A valine on a target strand, surrounded by hydrophobic side chains of the starting binder, is the landmark of this site. The target is a phosphotyrosine protein phosphatase I domain-containing protein from Actinomycetota, and its partner is a 65-residue minibinder. All structures and binding effects described here are computed, not measured.

Target sequence: MSVFRLLCMCTANQCRSPMAEALAAHQLLERGVDSVVVSSGMLEGGKPATAGSVNAMRNRSFDISMHQSQQIDSETIGAADLILTMERRHLTAIAELDVDAVQKAFPLKELAELAPIVGWRPAELSVTDWIRQANALRTPGAVLSRETRFDVADPMGGSKRNYAKAAEEISELLDTVFRFLFPVR

Starting binder: MFTRFRFETASGIRGIVLLSEEVGEEFRRYLAENGLDVPDDDPVIIRSDDFLKLFEQFAELRRRR

Here is the predicted structure of the unmutated complex.
């Protein structure tokens, strides 16, 4: 695969997914992965990242102040190699646009739990096939469930500590996924 | 140090490409050589249908080095 295409998704595309977008792009760069990173939300676009998100990311030396939210659509879903959602319920929105895309879409926390079980991706195994292996570990009836155990909490409306905690958690979860998907050789 | 390239396709997909400062300078030259002149001042969204194609070609050339 020449360029890895990642979609990060949350409800508004103003907090968690813009943070994930910047964090993922940086971690992929550090791993030598040529990538294109997009973030989207369920809600109508055209809105900035929240001040809390901008501040939390600035404290981590990232500037997301120029972010504009965008609504998820079929083209954005289709272009992605992997879709990472902040909540399981976001998978329903993806399924409504493209049911087959659910196979490459995971709550970030879920994929971080699955990645160690799939194991380090060997050089001979494609990114697409590794993602297929991760999907095969999931119980089909539970993929579109309403459980919340894999949700990253929405910091919107919360304290500076809530935004900082969300950014830290997202960073750690992304690092776990990428450590297995793009292992250092 | 990093160089961020913000883009928007004709269909409205917005995203980022993040490169090291050195690789970003190379990419900016590559874009210019292929007719896409991207300013290195001020935050700018690159509105071009060719941006992602040019990035894929650039990445492939670098992998072959």
């Amino acid at each position: 695969m020449s360029v890895f295409r990642l979609l990060c998704m949350c409800t508004a595309n103003q907090c968690r997914s813009p943070m994930a977008e910047a964090l993922a792009a940086h971690q992929l760069l550090e791993r030598g992965v040529d990538s294109v990173v997009v973030s989207s939300g369920m809600l109508e676009g055209g809105k900035p990242a929240t001040a809390g998100s901008v501040n939390a990311m600035r404290n981590r030396s990232f500037d997301i102040s120029m972010h504009q939210s965008q609504q998820i659509d079929s083209e954005t879903i289709g272009a992605a190699d992997l879709i990472l959602t902040m909540e399981r319920r976001h998978l329903t929105a993806i399924a409504e646009l493209d049911v087959d895309a659910v196979q490459k879409a995971f709550p970030l926390k879920e994929l971080a739990e699955l990645a160690p079980i799939v194991g380090w991706r060997p050089a001979e195994l494609s990114v697409t096939d590794w993602i297929r292996q991760a999907n095969a570990l999931r119980t089909p009836g539970a993929v579109l469930s309403r459980e919340t155990r894999f949700d990253v909490a929405d910091p919107m409306g919360g304290s500076k500590r809530n935004y900082a905690k969300a950014a830290e958690e997202i960073s750690e979860l992304l690092d776990t996924v990428f450590r297995f998907l793009f292992p250092v050789r | 140090m990093f160089t961020r390239f913000r883009f928007e396709t004709a269909s409205g997909i917005r995203g980022i490409v993040l490169l090291s400062e050195e690789v970003g300078e190379e990419f900016r030259r590559y874009l210019a050589e292929n007719g896409l002149d991207v300013p290195d001042d001020d935050p700018v969204i690159i509105r071009s249908d060719d941006f992602l194609k040019l990035f894929e070609q650039f990445a492939e050339l670098r992998r072959r080095r």

That valine is target Val36. The binder's second strand pairs with neighbouring target Val37, while its first strand and second helix supply further contacts. Every edit is made to the working design, which begins as the starting binder and is replaced only when predicted affinity rises.

Problem: What does V17M, in the binder's second strand, do?

Solution: Predicted affinity falls. Binder Val17 rests against target Val36, whereas methionine only grazes target Ser35 and Val36, and binder Arg63 loses its contacts with target Ser2. The long, flexible side chain probably fits this spot less well than a compact one.

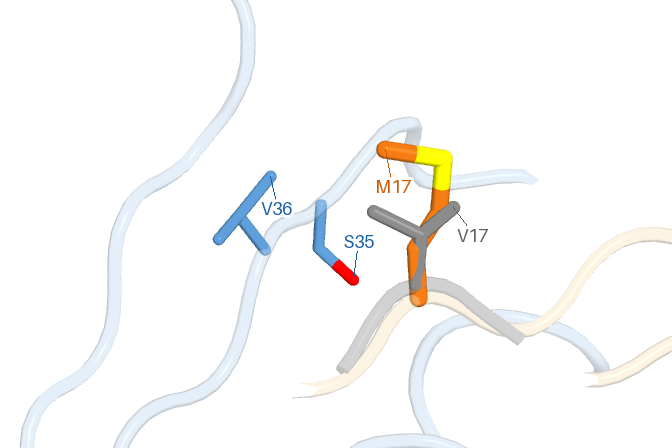
V17M beside target Ser35 and Val36, with the old side chain gray, the new one orange and target residues blue. Throughout, dashed lines are the polar contacts of just the one model drawn; some don't hold up in repeat predictions, and the text doesn't count them.

Problem: How does L18I, one position along the strand, fare?

Solution: Predicted affinity is about unchanged, so binder Leu18 stays. Isoleucine keeps the packing on target Ala25 and Leu29, loses target His26 and adds a backbone hydrogen bond with target Ser35. The binder shifts, its first strand leaving target Asp63 and Met66 and leaning more on Leu29. Gains and losses may cancel.

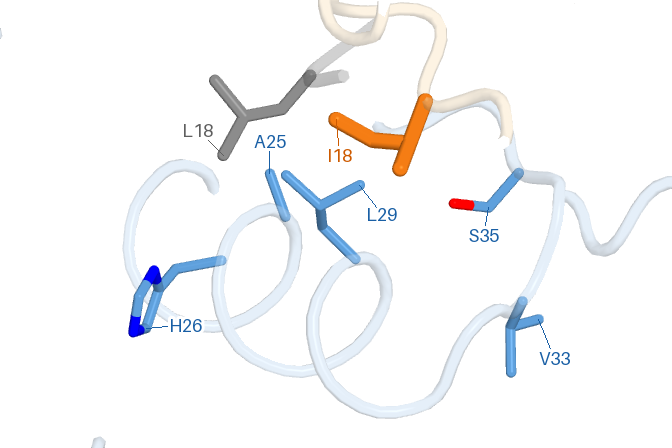
L18I with target Ala25, His26, Leu29, Val33 and Ser35.

Problem: What follows from R4E and R6Q in the first strand, with G15K and L19K in the second?

Solution: The set is expected to reduce affinity greatly. Binder Arg4's hydrogen bond to the target Asp63 backbone disappears, as does binder Arg6's packing on target Met66. The binder adopts a different pose, with its Lys19 forming a salt bridge to target Asp98. No single edit can be blamed.

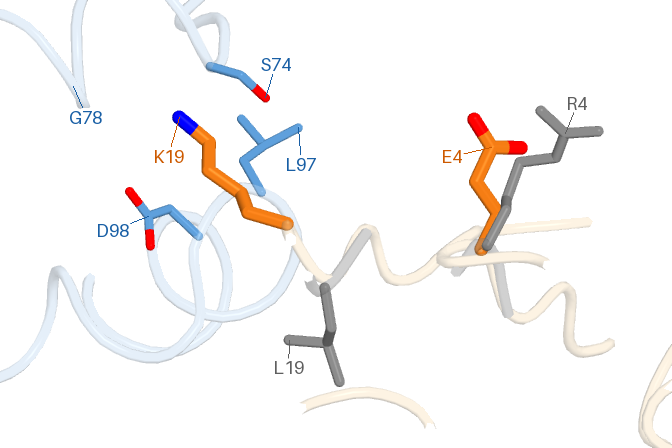
L19K and R4E near target Ser74, Gly78, Leu97 and Asp98, with the old binder laid onto the new pose.

Problem: What happens with F2L, R14Y, L19K and F55W, spread over two strands and the second helix?

Solution: Predicted affinity falls steeply, and the variant cannot be placed reliably on the target. In the working design, binder Phe2 covers target His26 and Leu29, binder Arg14 bonds to target Ser69 and Gln70, and binder Phe55 covers target Val3 and Val36. Disturbing these patches together plausibly unseats the binder.

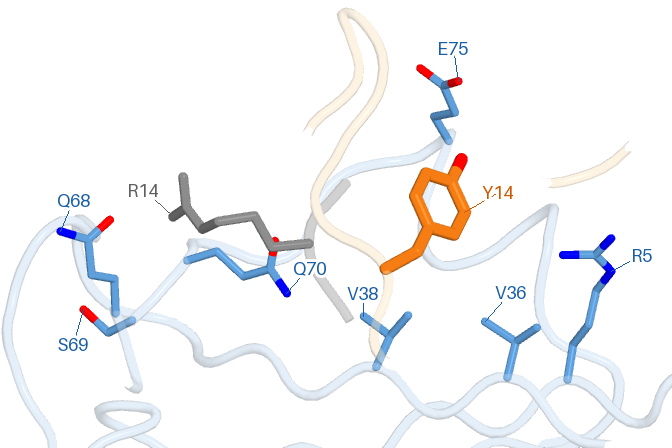
R14Y laid onto the earlier pose, near target residues including Gln68, Ser69 and Gln70.

Problem: How do S11R, I13N, R14S and R63S act together?

Solution: A large fall in predicted affinity results. The binder's loop residue Ser11 no longer bonds to target Glu75, and its Asn13 touches target Gln70 where isoleucine lay on target Val38, Glu75 and Thr76. The new serines lose the arginines' links to target Ser69, Ser2 and Asp34. The pose also shifts, and the individual effects cannot be separated.

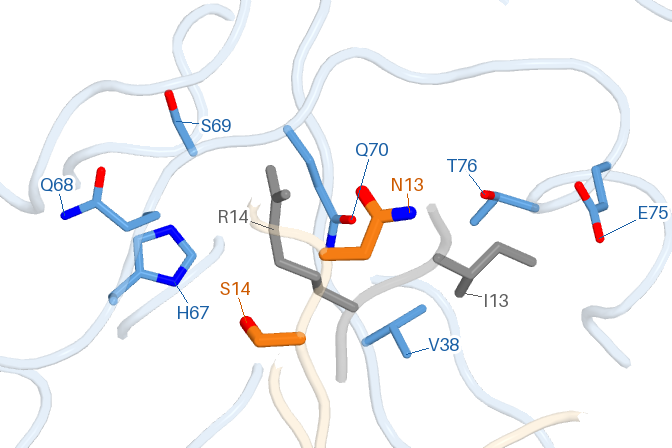
R14S and I13N with target Val38, Ser69, Gln70, Glu75 and Thr76.

Problem: What does R14E, in the second strand, do alone?

Solution: It is expected to reduce affinity sharply. Glutamate keeps the backbone hydrogen bond to target Gln70 and lies against target Gln68, but loses the bond to the target Ser69 backbone. Binder contacts with target Val38 and Ser2 also lapse. This target loop seems to suit arginine, a hydrogen-bond donor, better than a carboxylate.

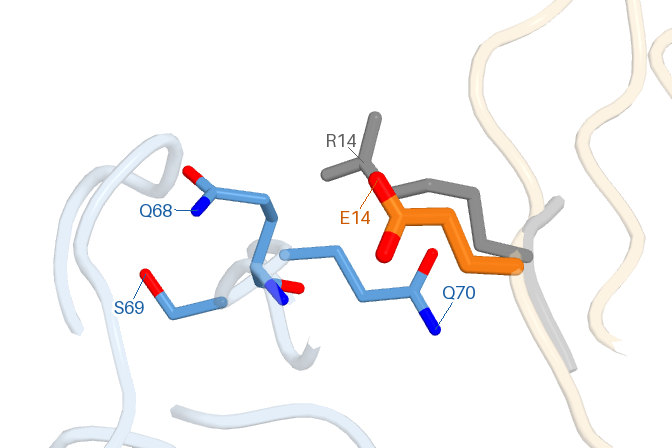
R14E beside target Gln68, Ser69 and Gln70.

Problem: What is the effect of I45E in the third strand?

Solution: Predicted affinity rises, and the edit joins the working design. Binder Ile45 has no lasting target contact, and glutamate only brushes target Met66, while binder Arg63 loses its bonds to target Ser2 and Asp34. These contacts do not explain the gain.

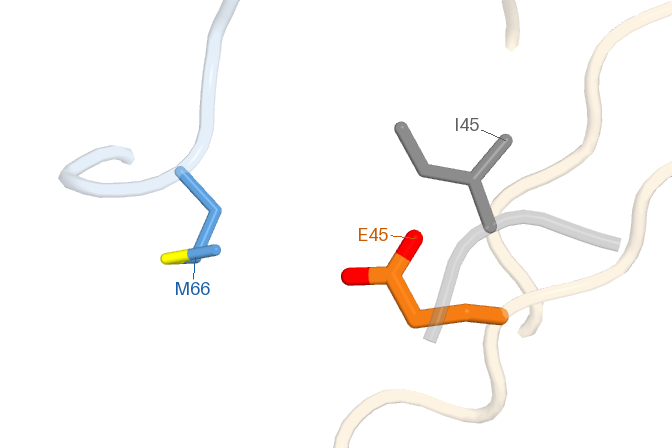
I45E near target Met66.

Problem: How does I16L, in the middle of the second strand, compare?

Solution: Predicted affinity holds level, and the edit is not kept. Both isomers pack against target Glu21 and Ala25 and preserve the backbone pairing with target Val37. Where the side chain branches appears to matter little.

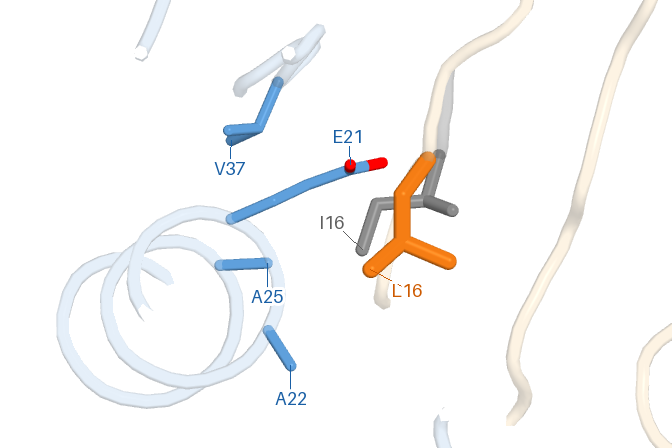
I16L with target Glu21, Ala22, Ala25 and Val37.

Problem: What comes of R63M, near the end of the second helix?

Solution: Predicted affinity falls a long way. Binder Arg63 has no stable target contact in the current working design, whereas methionine packs against target Met1. Losing the positive charge might matter, but the contacts do not account for the result.

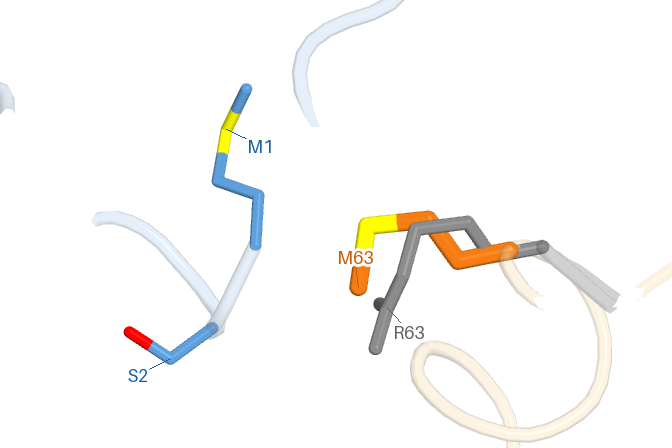
R63M beside target Met1 and Ser2.

Problem: What does the polar edit V17N do in the second strand?

Solution: It leaves predicted affinity much the same, so binder Val17 stays. Asparagine trades packing on target Val36 for a hydrogen bond to the target Ser35 backbone, which may compensate in a way methionine does not. Elsewhere, binder Pro43 gains target Met66 and binder Ile13 loses target Val38.

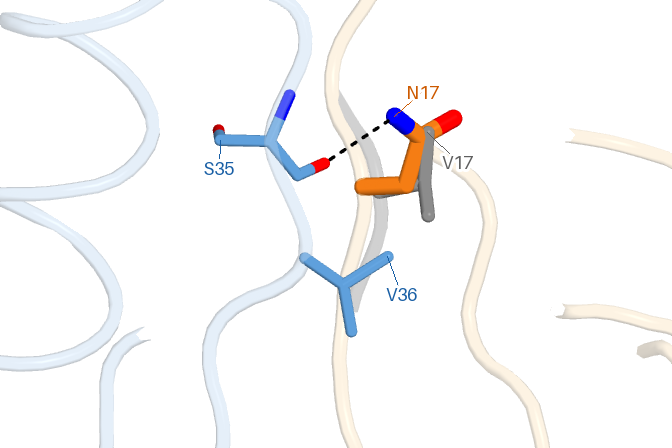
V17N beside target Ser35 and Val36.

Problem: How does E60Q, in the second helix, fare?

Solution: No clear change in affinity is expected, and the edit is set aside. Neither side chain holds a contact with the target. Binder Arg63 regains its salt bridge to target Asp34 without evident benefit.

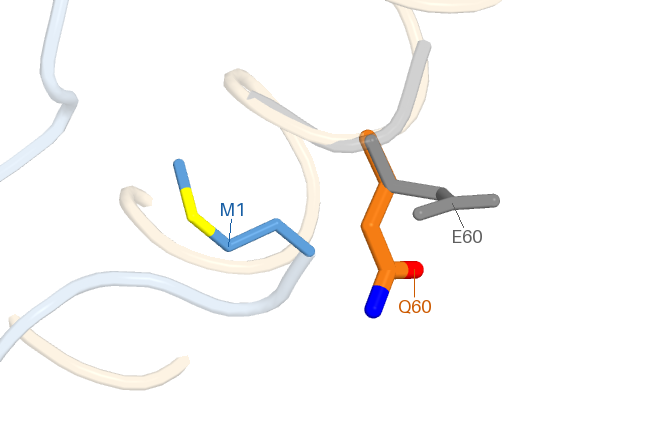
E60Q near target Met1.

Problem: What happens with I16T in the second strand?

Solution: This edit is expected to enhance affinity and is carried forward. Threonine gives up target Ala25 but keeps the pairing with target Val37 and the packing on target Glu21, to which it now also hydrogen-bonds. Binder Pro43 settles on target Met66. A small hydroxyl-bearing side chain probably suits the nearby carboxylate better than isoleucine or leucine does.

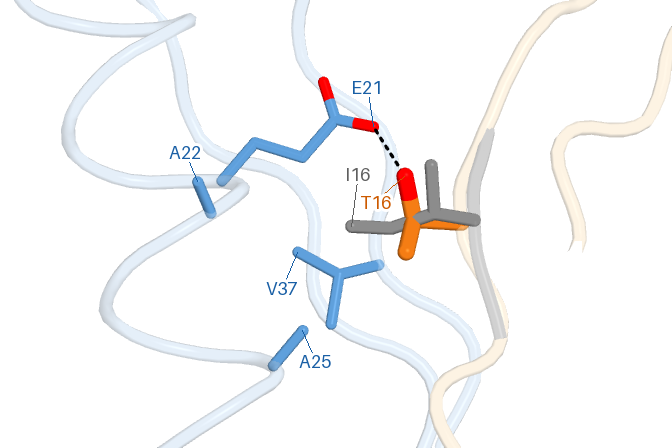
I16T with target Glu21, Ala22, Ala25 and Val37.

Problem: What is the joint effect of the strand edits F2Y, I13T and S20P and the helix edit A59S?

Solution: Predicted affinity rises, and all four enter the working design. Binder Tyr2 retains target His26 and Leu29, while binder Thr13 keeps target Val38 but loses Glu75. Binder Pro20 packs against target Leu29, which serine only skimmed. Target Asp34 gains a hydrogen bond from binder Ser59 and packing from binder Phe55. Any of these additions may help, but none is tested alone.

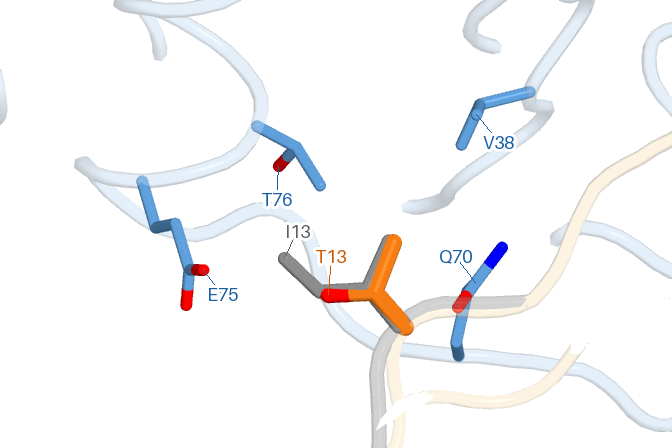
I13T with target Val38, Gln70, Glu75 and Thr76.

Problem: What does G12H do at the start of the second strand?

Solution: Predicted affinity stays about the same, and glycine remains. Either residue makes only glancing contact with target Gln70, so the added ring apparently finds no partner.

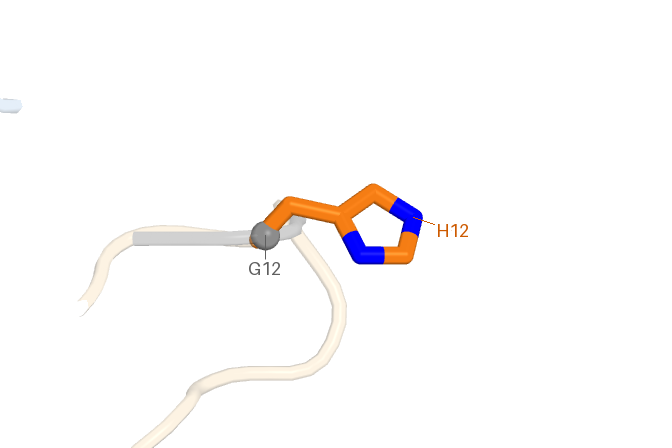
G12H, with no target residue close enough to be drawn.

Problem: How does a variant with T16Y, V17I, P43D and F55Y compare?

Solution: Its predicted affinity falls. Binder Tyr16 reaches target Ala22 and Ala25 but drops the hydrogen bond to target Glu21, which also loses a salt bridge with binder Arg6. Binder Ile17 still covers target Val36, while binder Tyr55 loses target Asp34. In the binder's loop, Asp43 loses target Met66, and Asp42 approaches the like-charged target Asp63. Lost polar bonds and repulsion could both contribute.

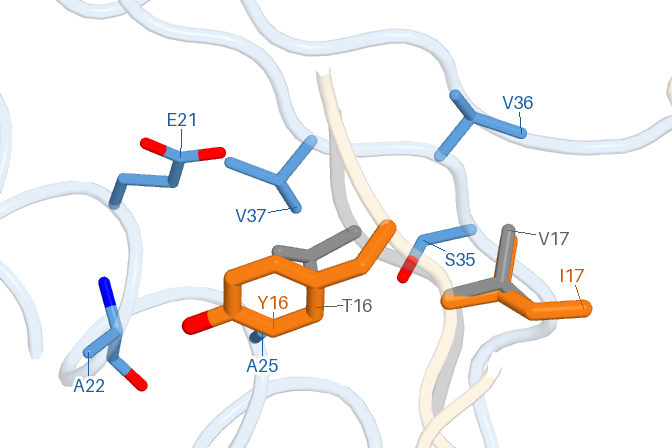
T16Y and V17I with target Glu21, Ala22, Ala25, Val36 and Val37.

Problem: What follows from L18K in the second strand?

Solution: The edit is expected to reduce affinity severely. Lysine still lies on target Ala25, His26 and Leu29, and even hydrogen-bonds to that histidine. Binder Arg14 gains contacts with target Ser69 and Gln70, but packing on target Val38 and Met66 is lost. The likely cost is placing a charge on a largely hydrophobic patch that accepts leucine or isoleucine.

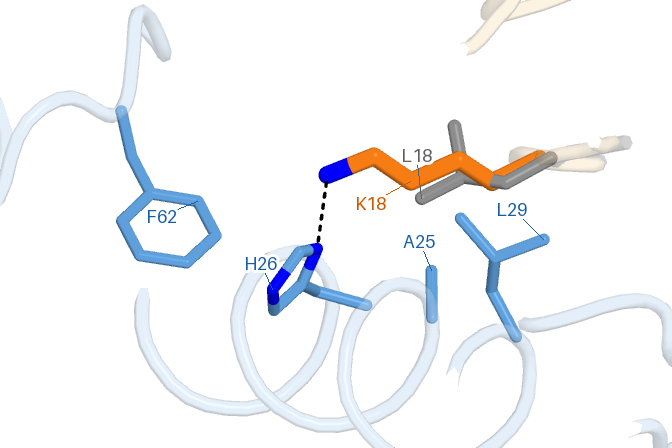
L18K with target Ala25, His26, Leu29 and Phe62.

Problem: How does the neighbouring edit L19I fare?

Solution: Predicted affinity is essentially unmoved, and the edit is not adopted. Binder Leu19 only skirts target Leu29 and Asp34, and isoleucine only the former, suggesting that neither side chain contributes much.

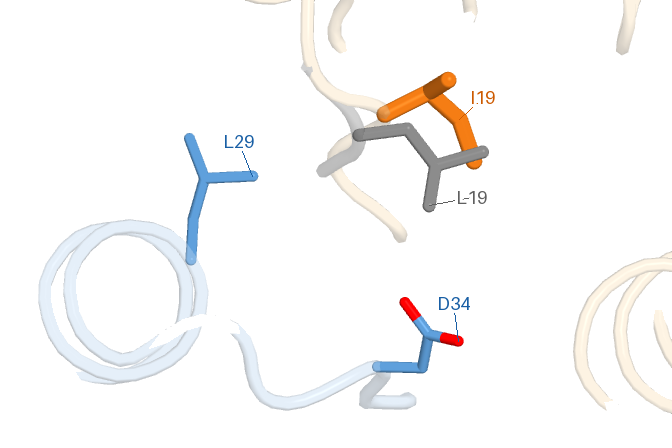
L19I near target Leu29 and Asp34.

Problem: What do R4S, T13Y, R14V and F55R do together?

Solution: Predicted affinity falls heavily. Binder Ser4 loses the bond to target Asp63, and binder Val14 loses target Gln68 while keeping its backbone bond to target Gln70. Binder Tyr13 adds packing on target Thr76, and binder Arg55 trades target Val36 for a salt bridge with target Asp34. The losses seem to outweigh the gains, though each edit's share is unknown.

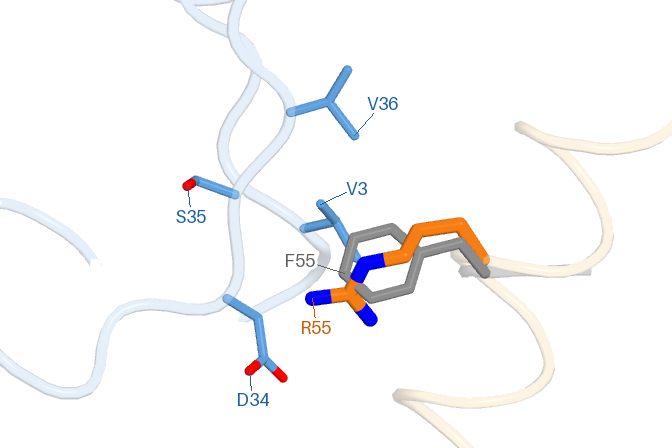
F55R with target Val3, Asp34, Ser35 and Val36.

The best design overall carries I45E, I16T, F2Y, I13T, S20P and A59S, and its predicted affinity is far above that of the starting binder. Its interface is modelled with confidence.

Final binder: MYTRFRFETASGTRGTVLLPEEVGEEFRRYLAENGLDVPDDDPVEIRSDDFLKLFEQFSELRRRR

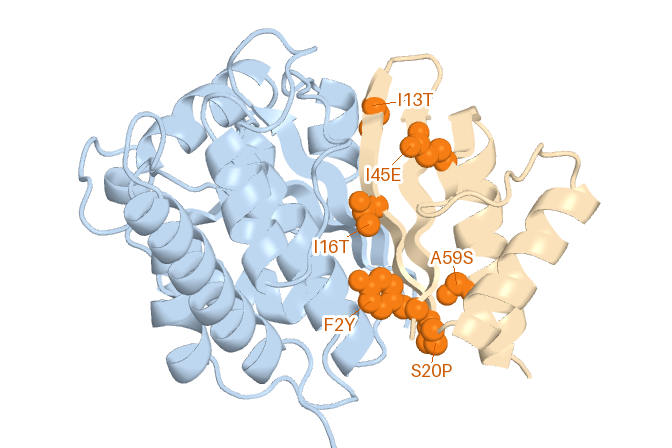
The whole final complex, with the target pale blue, the binder pale orange and side chains that differ from the start as orange spheres.

Against this target, the predictions favor a binder strand paired with target Val37 and flanked by hydrophobic packing. Binder position 18 suits leucine or isoleucine against target Ala25 and Leu29, with binder Tyr2 and Pro20 on the same helix. Target Val36 is covered by binder Phe7, Leu52, Phe55 and a compact residue at position 17, where asparagine can stand in for valine by bonding to target Ser35.

Among polar contacts, the predictions favor hydrogen-bond donors: threonine at binder position 16 for target Glu21, and arginine at binder position 14 for the target's Gln68 to Gln70 loop. They also favor binder Glu45 and Arg63, for unclear reasons, while support for binder Arg4 and Ser59 comes only from combined edits. They argue against lysine at binder position 18, glutamate at 14, methionine at 17 or 63, and stripping several established contacts at once.